# Fitting an antibody to a Salibacterium DUF2507 protein

A tryptophan juts from a helix of this target, a DUF2507 domain-containing protein from Salibacterium, with acidic and basic side chains nearby. Our binder is an antibody Fv. All structures and effects on binding here come from a prediction model, not from the bench.

Target: MNDFNYSLLRETLLPALLGTDEPDILYWGGRRIAREYKKETIEEMQVFFREAGWGDLALTSEKRKEMEFEMPLAREEKHLDRHLEAGFLAEQMEHLKNTSAETMVTEKRKRVLFHVYWD

Starting Fv: VH: DVQLVESGGGLVQPGGSRKLSCAASGFLFFIYGMHWVRQAPEMGLEWVAYIRSDRERTYYGDTVKGRFTISRDNPKNTLFLQMTSLRSEDTAMYYCARTVGSPPPRSFFFGYWGQGTSVTVSS VL: NIMLTQSPSSLAVSAGERVTMSCKSTQSLEFGSGRKNSLAWYQQKPGQSPKLLIYWASKRESGVPDRFTGSGSGTDFTLTINSVQPEDLAVYYCHQGSRPSTFGGGTKLEIK

Here is the predicted structure of the unmutated complex.
């Protein structure tokens, strides 16, 4: 799939179809993707992000019941909702920790932060 | 328009059981976590229970844990609360509620409420 | 569990006056690196269900008039009504959205 095909689907079609429900639908979509592509390490998640064309995921903080990741954004990626990635991370963390996990998204100027936390 | 309609309340004896229903419409029910919140005349508002959209996570307030069970039928857009071992302090208006926006459970901000169904446990 | 204390428990003001009410929590409600606070304010008019006014401490819900403002962080939060209208007669509740979530005892606002 070339870059235009990815952009057409993710940047144009999905926002148009999903409207104001886009963040919530993408979040559960990301969880569903993670159930199909289970990962056993952070390194494997990072590889998946690159293979999926999502970006370069970096772990920046790890605590007993939470992790923080960041991912640089290209300038052309404005308007792209990142809850697909957030849902993927939440489900992978549920798998790794065998407990409930969720991901909160914070957008910055040139990066996105994923705050993953679990019970 | 989002609508939440509770039913199944009424008068019940202490120690009895009751099952409440909440019919949801106007939104994609299966992607949102759902809550029960109750309001007693003297006690104000109290969060009762939560069920995640996939039904794989449920949580209860301490006062109802072990006695109440939250469940959902996603194809039928219906939320349930099975109450058992009812006590006088369970007398309240019971509301079905949905959160605003993206769903980390720590963000239980209830943007949509039903009209409520009244449960009275008379001694 | 996180306890929320609201003050005052009730007050009466004239239309057009500025009202402030307080919500204090026993623990910090700050959450994540975005400095978000897991706190909401609800309005409940007589005979009605609660209505969300403010969430994330300061974000106004759609359709809520500009006169309603939420502020504060950490453990101390304030709801301000800049110019009270007769239809603002209600009980106002704060609510923290952690697990388990809890509500304050409410502040009853009356219009003279």
């Amino acid at each position: 799939m070339n870059d235009f095909n990815y952009s057409l689907l993710r940047e144009t079609l999905l926002p148009a179809l999903l409207g104001t429900d886009e963040p919530d639908i993408l979040y559960w979509g990301g969880r569903r993707i993670a159930r199909e592509y289970k990962k056993e390490t952070i390194e494997e998640m990072q590889v998946f992000f690159r293979e999926a064309g999502w970006g370069d995921l970096a772990l920046t903080s790890e605590k007993r019941k939470e992790m923080e990741f960041e991912m640089p954004l290209a300038r052309e990626e404005k308007h792209l909702d990142r809850h697909l990635e957030a849902g993927f991370l939440a489900e992978q963390m549920e798998h790794l920790k065998n407990t409930s996990a969720e991901t909160m998204v914070t957008e910055k100027r040139k990066r996105v932060l994923f705050h993953v936390y679990w019970d | 328009d989002v609508q939440l309609v509770e039913s199944g309340g009424g008068l019940v004896q202490p120690g009895g059981s009751r099952k409440l229903s909440c019919a949801a419409s106007g939104f994609l029910f299966f992607i949102y976590g759902m809550h029960w919140v109750r309001q007693a005349p003297e006690m104000g508002l109290e969060w009762v229970a939560y069920i995640r959209s996939d039904r794989e996570r449920t949580y209860y307030g301490d006062t109802v844990k072990g006695r109440f069970t939250i469940s959902r039928d996603n194809p039928k857009n219906t939320l349930f609360l099975q109450m058992t071992s009812l006590r006088s302090e369970d007398t309240a208006m019971y509301y079905c509620a949905r959160t605003v926006g993206s769903p980390p459970p720590r963000s239980f901000f209830f943007g949509y409420w039903g009209q409520g169904t009244s449960v009275t446990v008379s001694s | 569990n996180i306890m929320l204390t609201q003050s005052p428990s009730s007050l009466a003001v004239s239309a057009g006056e500025r009202v402030t009410m307080s919500c204090k929590s026993t623990q910090s409600l700050e959450f994540g690196s975005g400095r978000k606070n897991s706190l909401a304010w609800y309005q409940q008019k007589p005979g009605q269900s609660p209505k969300l006014l403010i969430y994330w401490a300061s974000k106004r819900e759609s359709g809520v008039p500009d006169r309603f403002t939420g502020s504060g962080s950490g453990t101390d939060f304030t709801l301000t009504i800049n110019s009270v209208q007769p239809e603002d007669l209600a009980v106002y509740y704060c609510h923290q959205g952690s697990r388990p979530s809890t509500f304050g005892g409410g502040t009853k606002l009356e219009i003279k």

Binder positions carry VH or VL and are numbered sequentially along each chain; other residues are the target's. Initially, CDR-H1 and CDR-H2 flank the tryptophan, Trp28, while CDR-H3 and CDR-L1 meet around Tyr117. Each variant is built on, and compared with, the best design so far: the template.

1. VH P104G removes a CDR-H3 proline resting on Tyr117. Is this variant worse at binding? Prediction: no, it's better, and becomes the template. The glycine only grazes Glu102, but VH Phe30 and VH Ile31 settle against Trp28, and VH Arg57 reaches Thr99. These shifts may explain the gain, although other contacts disappear.

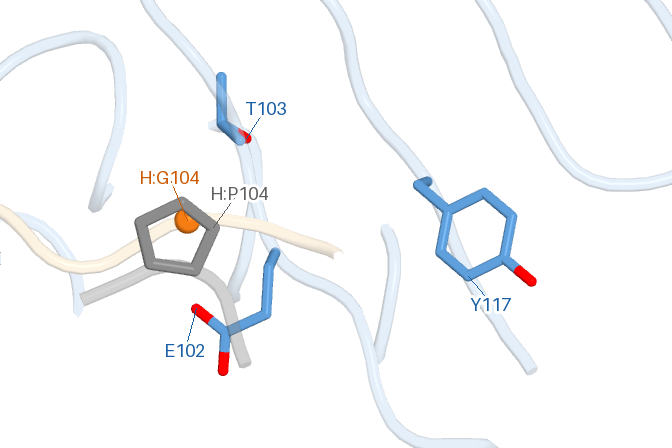
VH P104G beside Glu102, Thr103 and Tyr117, with the old side chain gray, the new orange and target residues blue. Here and below, any dashes link polar atoms that lie close in one sampled model; the text follows the consensus of the predictions, so the two can differ.

2. VH F30I, Y32R and S102R join VL R99F. The old residues respectively lean on Trp28, hydrogen-bond to Asp24, brush Pro23 and pair with Asp119. Does this variant bind more tightly? Prediction: no, far less tightly. The new arginines find Asp24 and Pro23, but reduced Trp28 packing and the lost Asp119 salt bridge probably outweigh that.

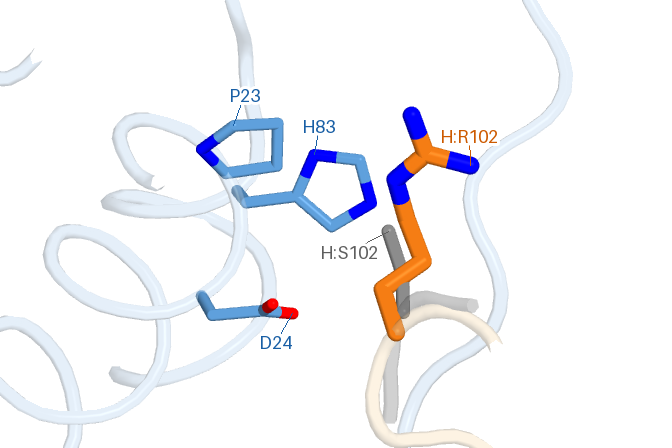
VH S102R near Pro23, Asp24 and His83.

3. VH F30E, R55G, G101P and G104S replace a Trp28 contact, a free arginine and glycines skimming Asp24 and Glu102. Would they help or hurt? Prediction: hurt, badly. None of the replacements makes a firm contact. Glutamate is a poor substitute for an aromatic ring against tryptophan, though the loop edits may also contribute.

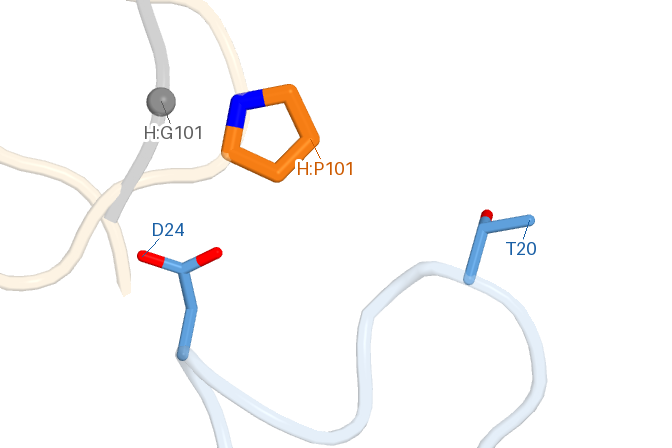
VH G101P near Thr20 and Asp24.

4. VH L28A and Y32R alter contacts with Ile25 and Asp24, while VL S33Y enlarges a serine skimming Glu68 and His115. Do they disrupt association? Prediction: yes, association suffers. The tyrosine reaches Ser61, Lys63 and Glu68, and the arginine pairs with Asp24. Alanine loses Ile25, however, suggesting that hydrophobic coverage matters here.

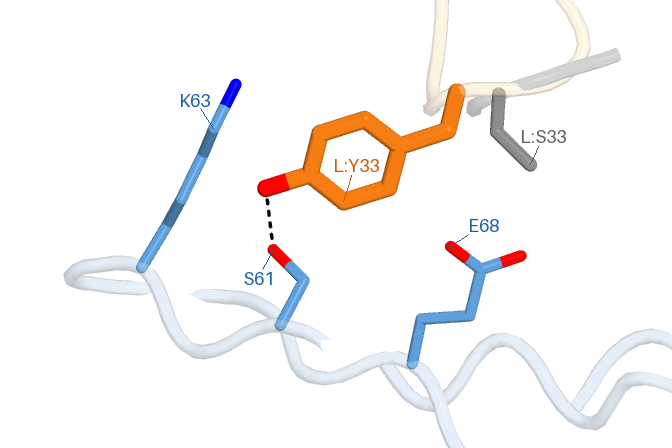
VL S33Y with Ser61, Lys63 and Glu68.

5. VH Y32S, R52N, R57K and P105G change an Asp24 partner, both arginines paired with Glu94, and a proline lying across Glu102, Thr103, Met104 and Tyr117. Better binder, worse or equivalent? Prediction: worse. The pose shifts and all four positions lose their hold, so no single edit can be blamed.

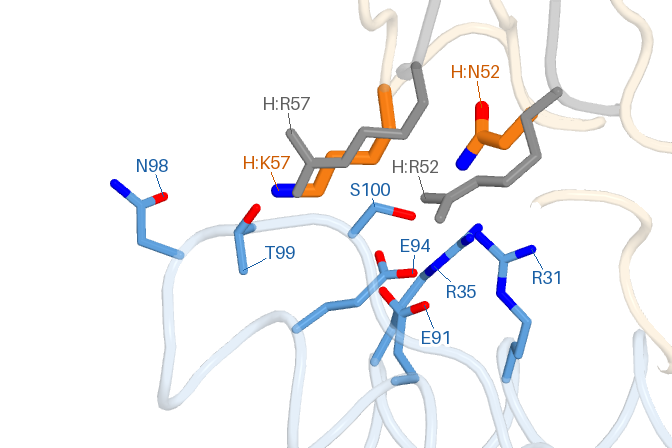
VH R52N and R57K around Arg31, Arg35, Glu94 and Ser100.

6. VH R52S and P105S shrink a Glu94 partner and that same proline, while VL G32L fills out a glycine near Glu66. Does the interaction weaken? Prediction: yes, it does. In a shifted pose, leucine covers Met104, His115 and Tyr117, but the serines probably surrender more than it adds.

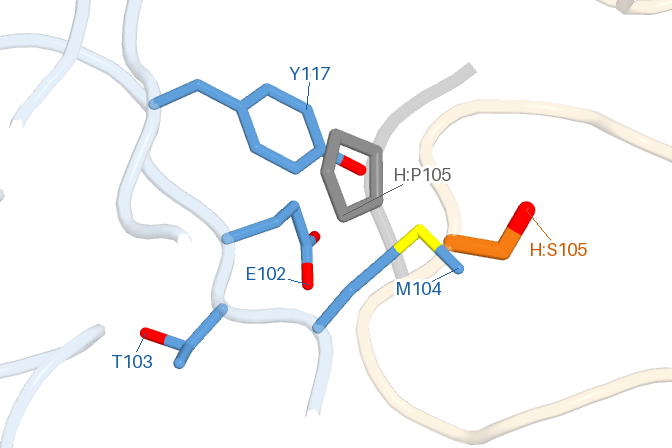
VH P105S beside Glu102, Thr103, Met104 and Tyr117.

7. VL S33L replaces the CDR-L1 serine that brushes Glu68 and His115. Is this variant a worse binder? Prediction: no, the two are comparable, and the template stays. Leucine rests against Glu68, but a charged neighbour likely offers little hydrophobic reward.

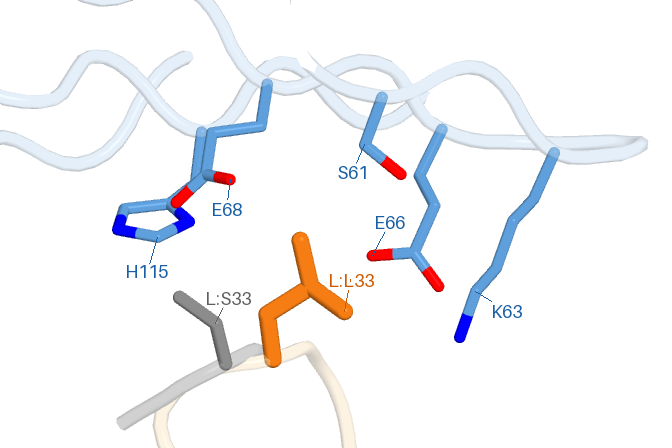
VL S33L near Glu68 and His115.

8. VH L28M changes the CDR-H1 leucine touching Ile25. Does it bind more tightly? Prediction: no, about as tightly, so the template stands. Methionine keeps the Ile25 contact, as one might expect of a similarly sized nonpolar side chain.

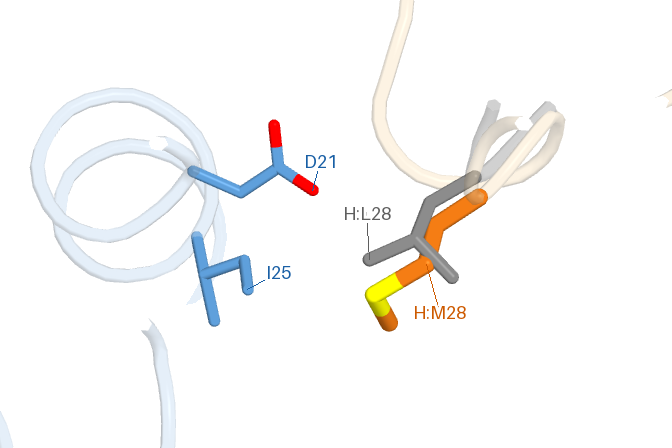
VH L28M beside Asp21 and Ile25.

9. VH L28F and G104K come with VL R99K, changing residues that touch Ile25, graze Glu102 and pair with Asp119. Help or hurt? Prediction: neither, really. Phenylalanine keeps Ile25, VL Lys99 keeps the salt bridge, and VH Lys104 takes over Tyr27 from VH Pro103. The same jobs seem to get done.

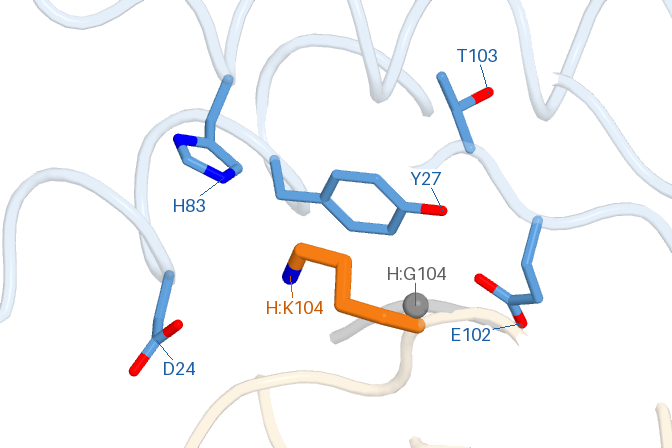
VH G104K near Tyr27, Glu102 and Thr103.

10. VH G101E, S102G, P103F and G104A rewrite a CDR-H3 stretch whose only firm contact is proline against Tyr27. Is association disrupted? Prediction: no, it is essentially unaffected. Phenylalanine spreads over Pro23, Asp24, Tyr27 and His83, and the new glycine's backbone bonds to Asp24. Why this brings no gain is unclear.

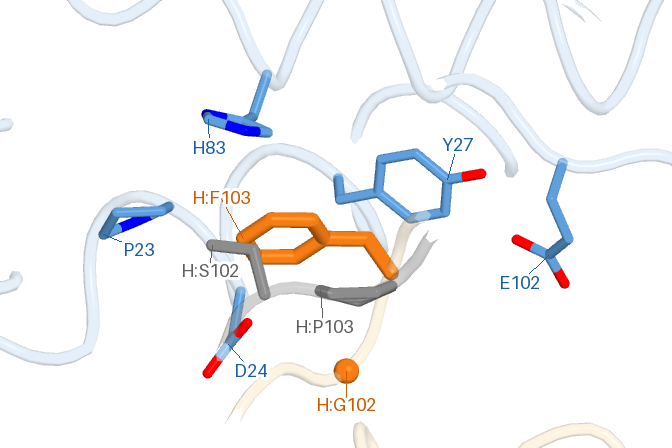
VH P103F and S102G with Pro23, Asp24, Tyr27 and His83.

11. VH Y59Q, G101N and P105H accompany VL F31W. The first two residues bond to Asp119 and skim Asp24; the others both cover Met104 and Tyr117. Better, worse or equivalent? Prediction: equivalent. The Asp119 hydrogen bond goes, but histidine holds Met104 and tryptophan keeps both contacts, perhaps preserving enough of the patch.

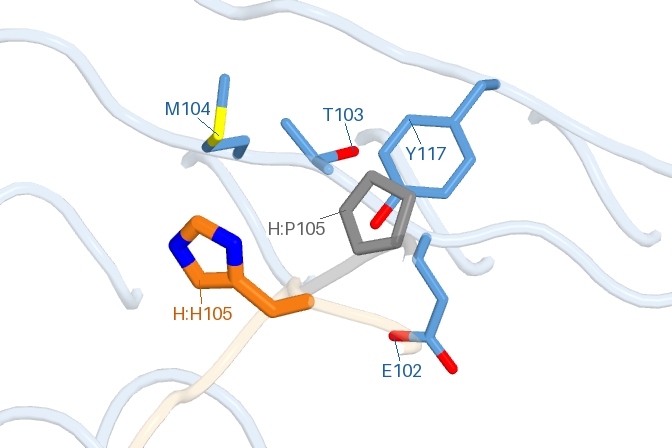
VH P105H beside Glu102, Thr103, Met104 and Tyr117.

12. VH I31T changes the CDR-H1 isoleucine nestled against Asp24, Ile25 and Trp28. Does it weaken the interaction? Prediction: yes, greatly. Threonine retains the first two contacts but loses Trp28. As this edit stands alone, it is good evidence that a smaller, more polar side chain serves the indole ring poorly.

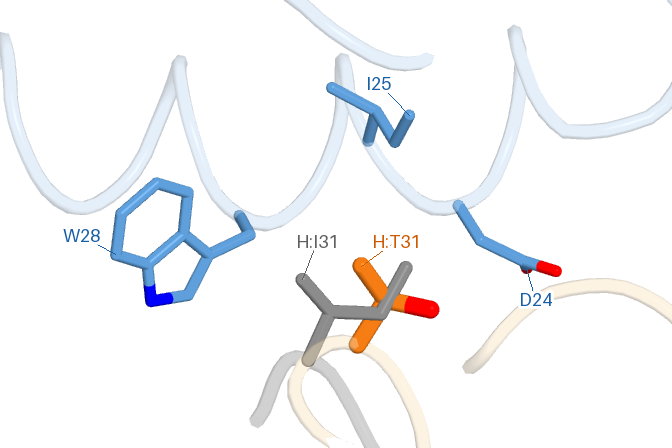
VH I31T with Asp24, Ile25 and Trp28.

13. VH I31T, Y32V and R52F join VL G32E, altering contacts with Trp28, Asp24 and Glu94 and the glycine near Glu66. Is this variant worse at binding? Prediction: yes, far worse. No reliable pose emerges, so contacts cannot be read, though VH I31T was already costly alone.

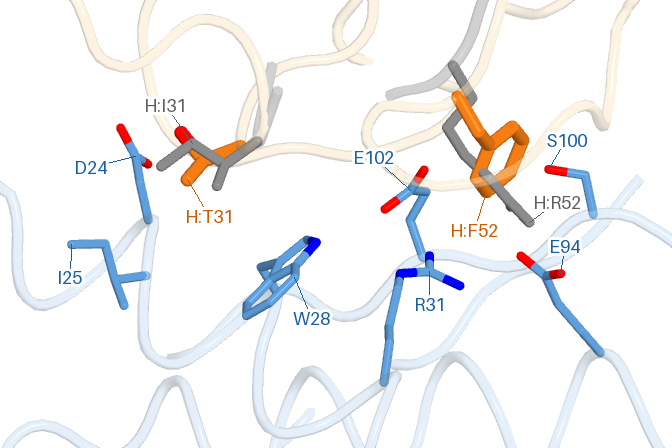
VH R52F and I31T around Ile25, Trp28, Arg31 and Glu94.

14. VH Y32H, R52Y, D54E and S102K replace partners of Asp24, Glu94 and Arg35, plus a serine brushing His83. Does the variant bind more tightly? Prediction: no, less tightly. Glutamate engages Trp28, Arg32 and Arg35, tyrosine bonds to Arg31, and lysine meets His83. Losing the Asp24 hydrogen bond and a Glu94 salt bridge may cost more.

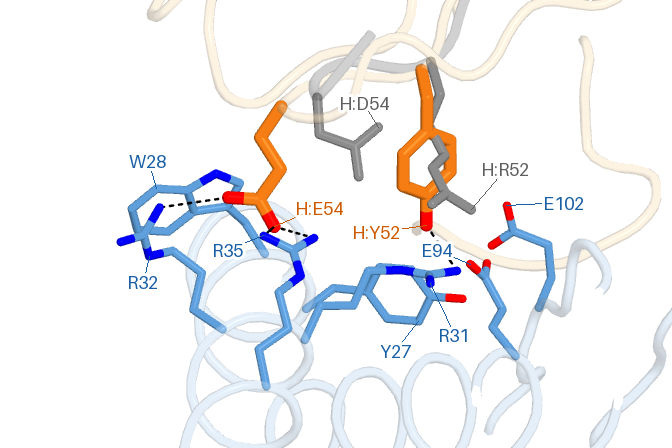
VH R52Y and D54E with Trp28, Arg31, Arg32 and Arg35.

15. VH R52S, R57K and P105G revisit the two Glu94 partners and the proline over Met104 and Tyr117. Help or hurt? Prediction: hurt. Lysine pairs with Glu94 but sits near Arg31 and Arg35, while serine and glycine lose contact. The pose shifts, plausibly because two supports are gone.

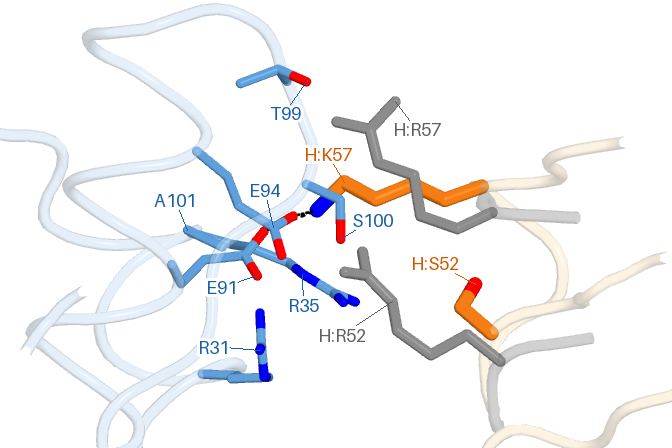
VH R57K and R52S around Arg31, Arg35 and Glu94.

16. VH R57K, Y59R and G104P come with VL G32L, changing partners of Glu94 and Asp119 and glycines grazing Glu102 and Glu66. Is association disrupted? Prediction: no, it is promoted, and all four edits enter the template. VH Arg59 forms a salt bridge with Asp119, the restored proline spans Tyr27, Glu102, Thr103, Met104 and Tyr117, and leucine covers Met104, His115 and Tyr117. Together these probably offset lysine's faint hold on Glu94.

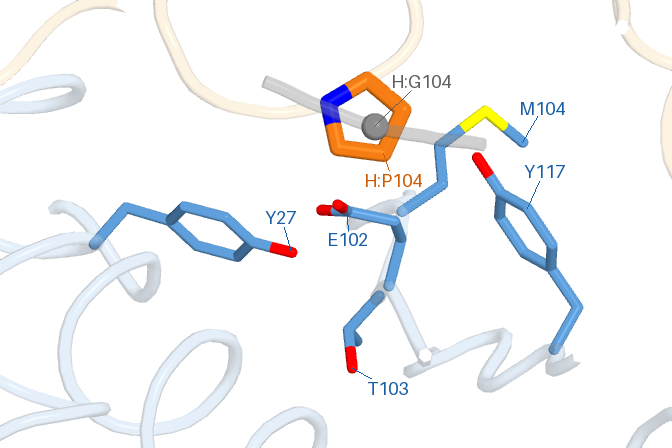
VH G104P with Tyr27, Glu102, Thr103, Met104 and Tyr117.

17. VH K57R and S102A join VL R35Y. The old residues skim Glu94, hydrogen-bond to Asp24 and sit near the like-charged Lys108. Better, worse or equivalent? Prediction: better, giving a new template. Arginine regains Glu94, Thr99 and Ser100, alanine keeps a backbone bond to Asp24, and tyrosine lies against His115. The restored salt bridge and reduced repulsion could both contribute.

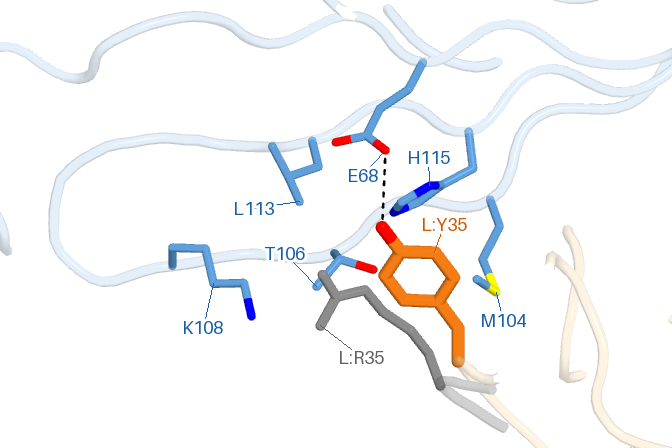
VL R35Y near Met104, Lys108 and His115.

Variant 17 is the best overall, with a confidently modelled interface and far better predicted binding than the start. Its net edits are VH Y59R and S102A, and VL G32L and R35Y.

Final Fv: VH: DVQLVESGGGLVQPGGSRKLSCAASGFLFFIYGMHWVRQAPEMGLEWVAYIRSDRERTRYGDTVKGRFTISRDNPKNTLFLQMTSLRSEDTAMYYCARTVGAPPPRSFFFGYWGQGTSVTVSS VL: NIMLTQSPSSLAVSAGERVTMSCKSTQSLEFLSGYKNSLAWYQQKPGQSPKLLIYWASKRESGVPDRFTGSGSGTDFTLTINSVQPEDLAVYYCHQGSRPSTFGGGTKLEIK

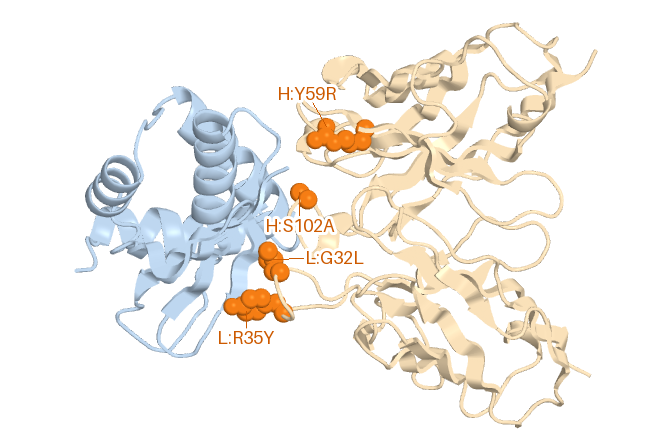
The final complex, target pale blue and binder pale orange, with side chains that differ from the start as orange spheres.

So what does this target want? The predictions favor nonpolar cover for Ile25 and Trp28: isoleucine at VH 31, phenylalanine at VH 30, and leucine or a similar residue at VH 28. They also favor covering Tyr27, Met104, His115 and Tyr117 with the CDR-H3 prolines and VL Phe31, Leu32 and Tyr35.

Around these patches, the favored design matches charges: VH Arg52 and Arg57 for Glu94, VH Asp54 for Arg35, and VH Arg59 and VL Arg99 for Asp119. VH Tyr32 and Arg106 serve Asp24.

The clearest thing to avoid is threonine at VH 31. Replacing VH Phe30, Tyr32 or Arg52, or shrinking VH Pro105, also accompanies poorer predicted binding, though always alongside other edits.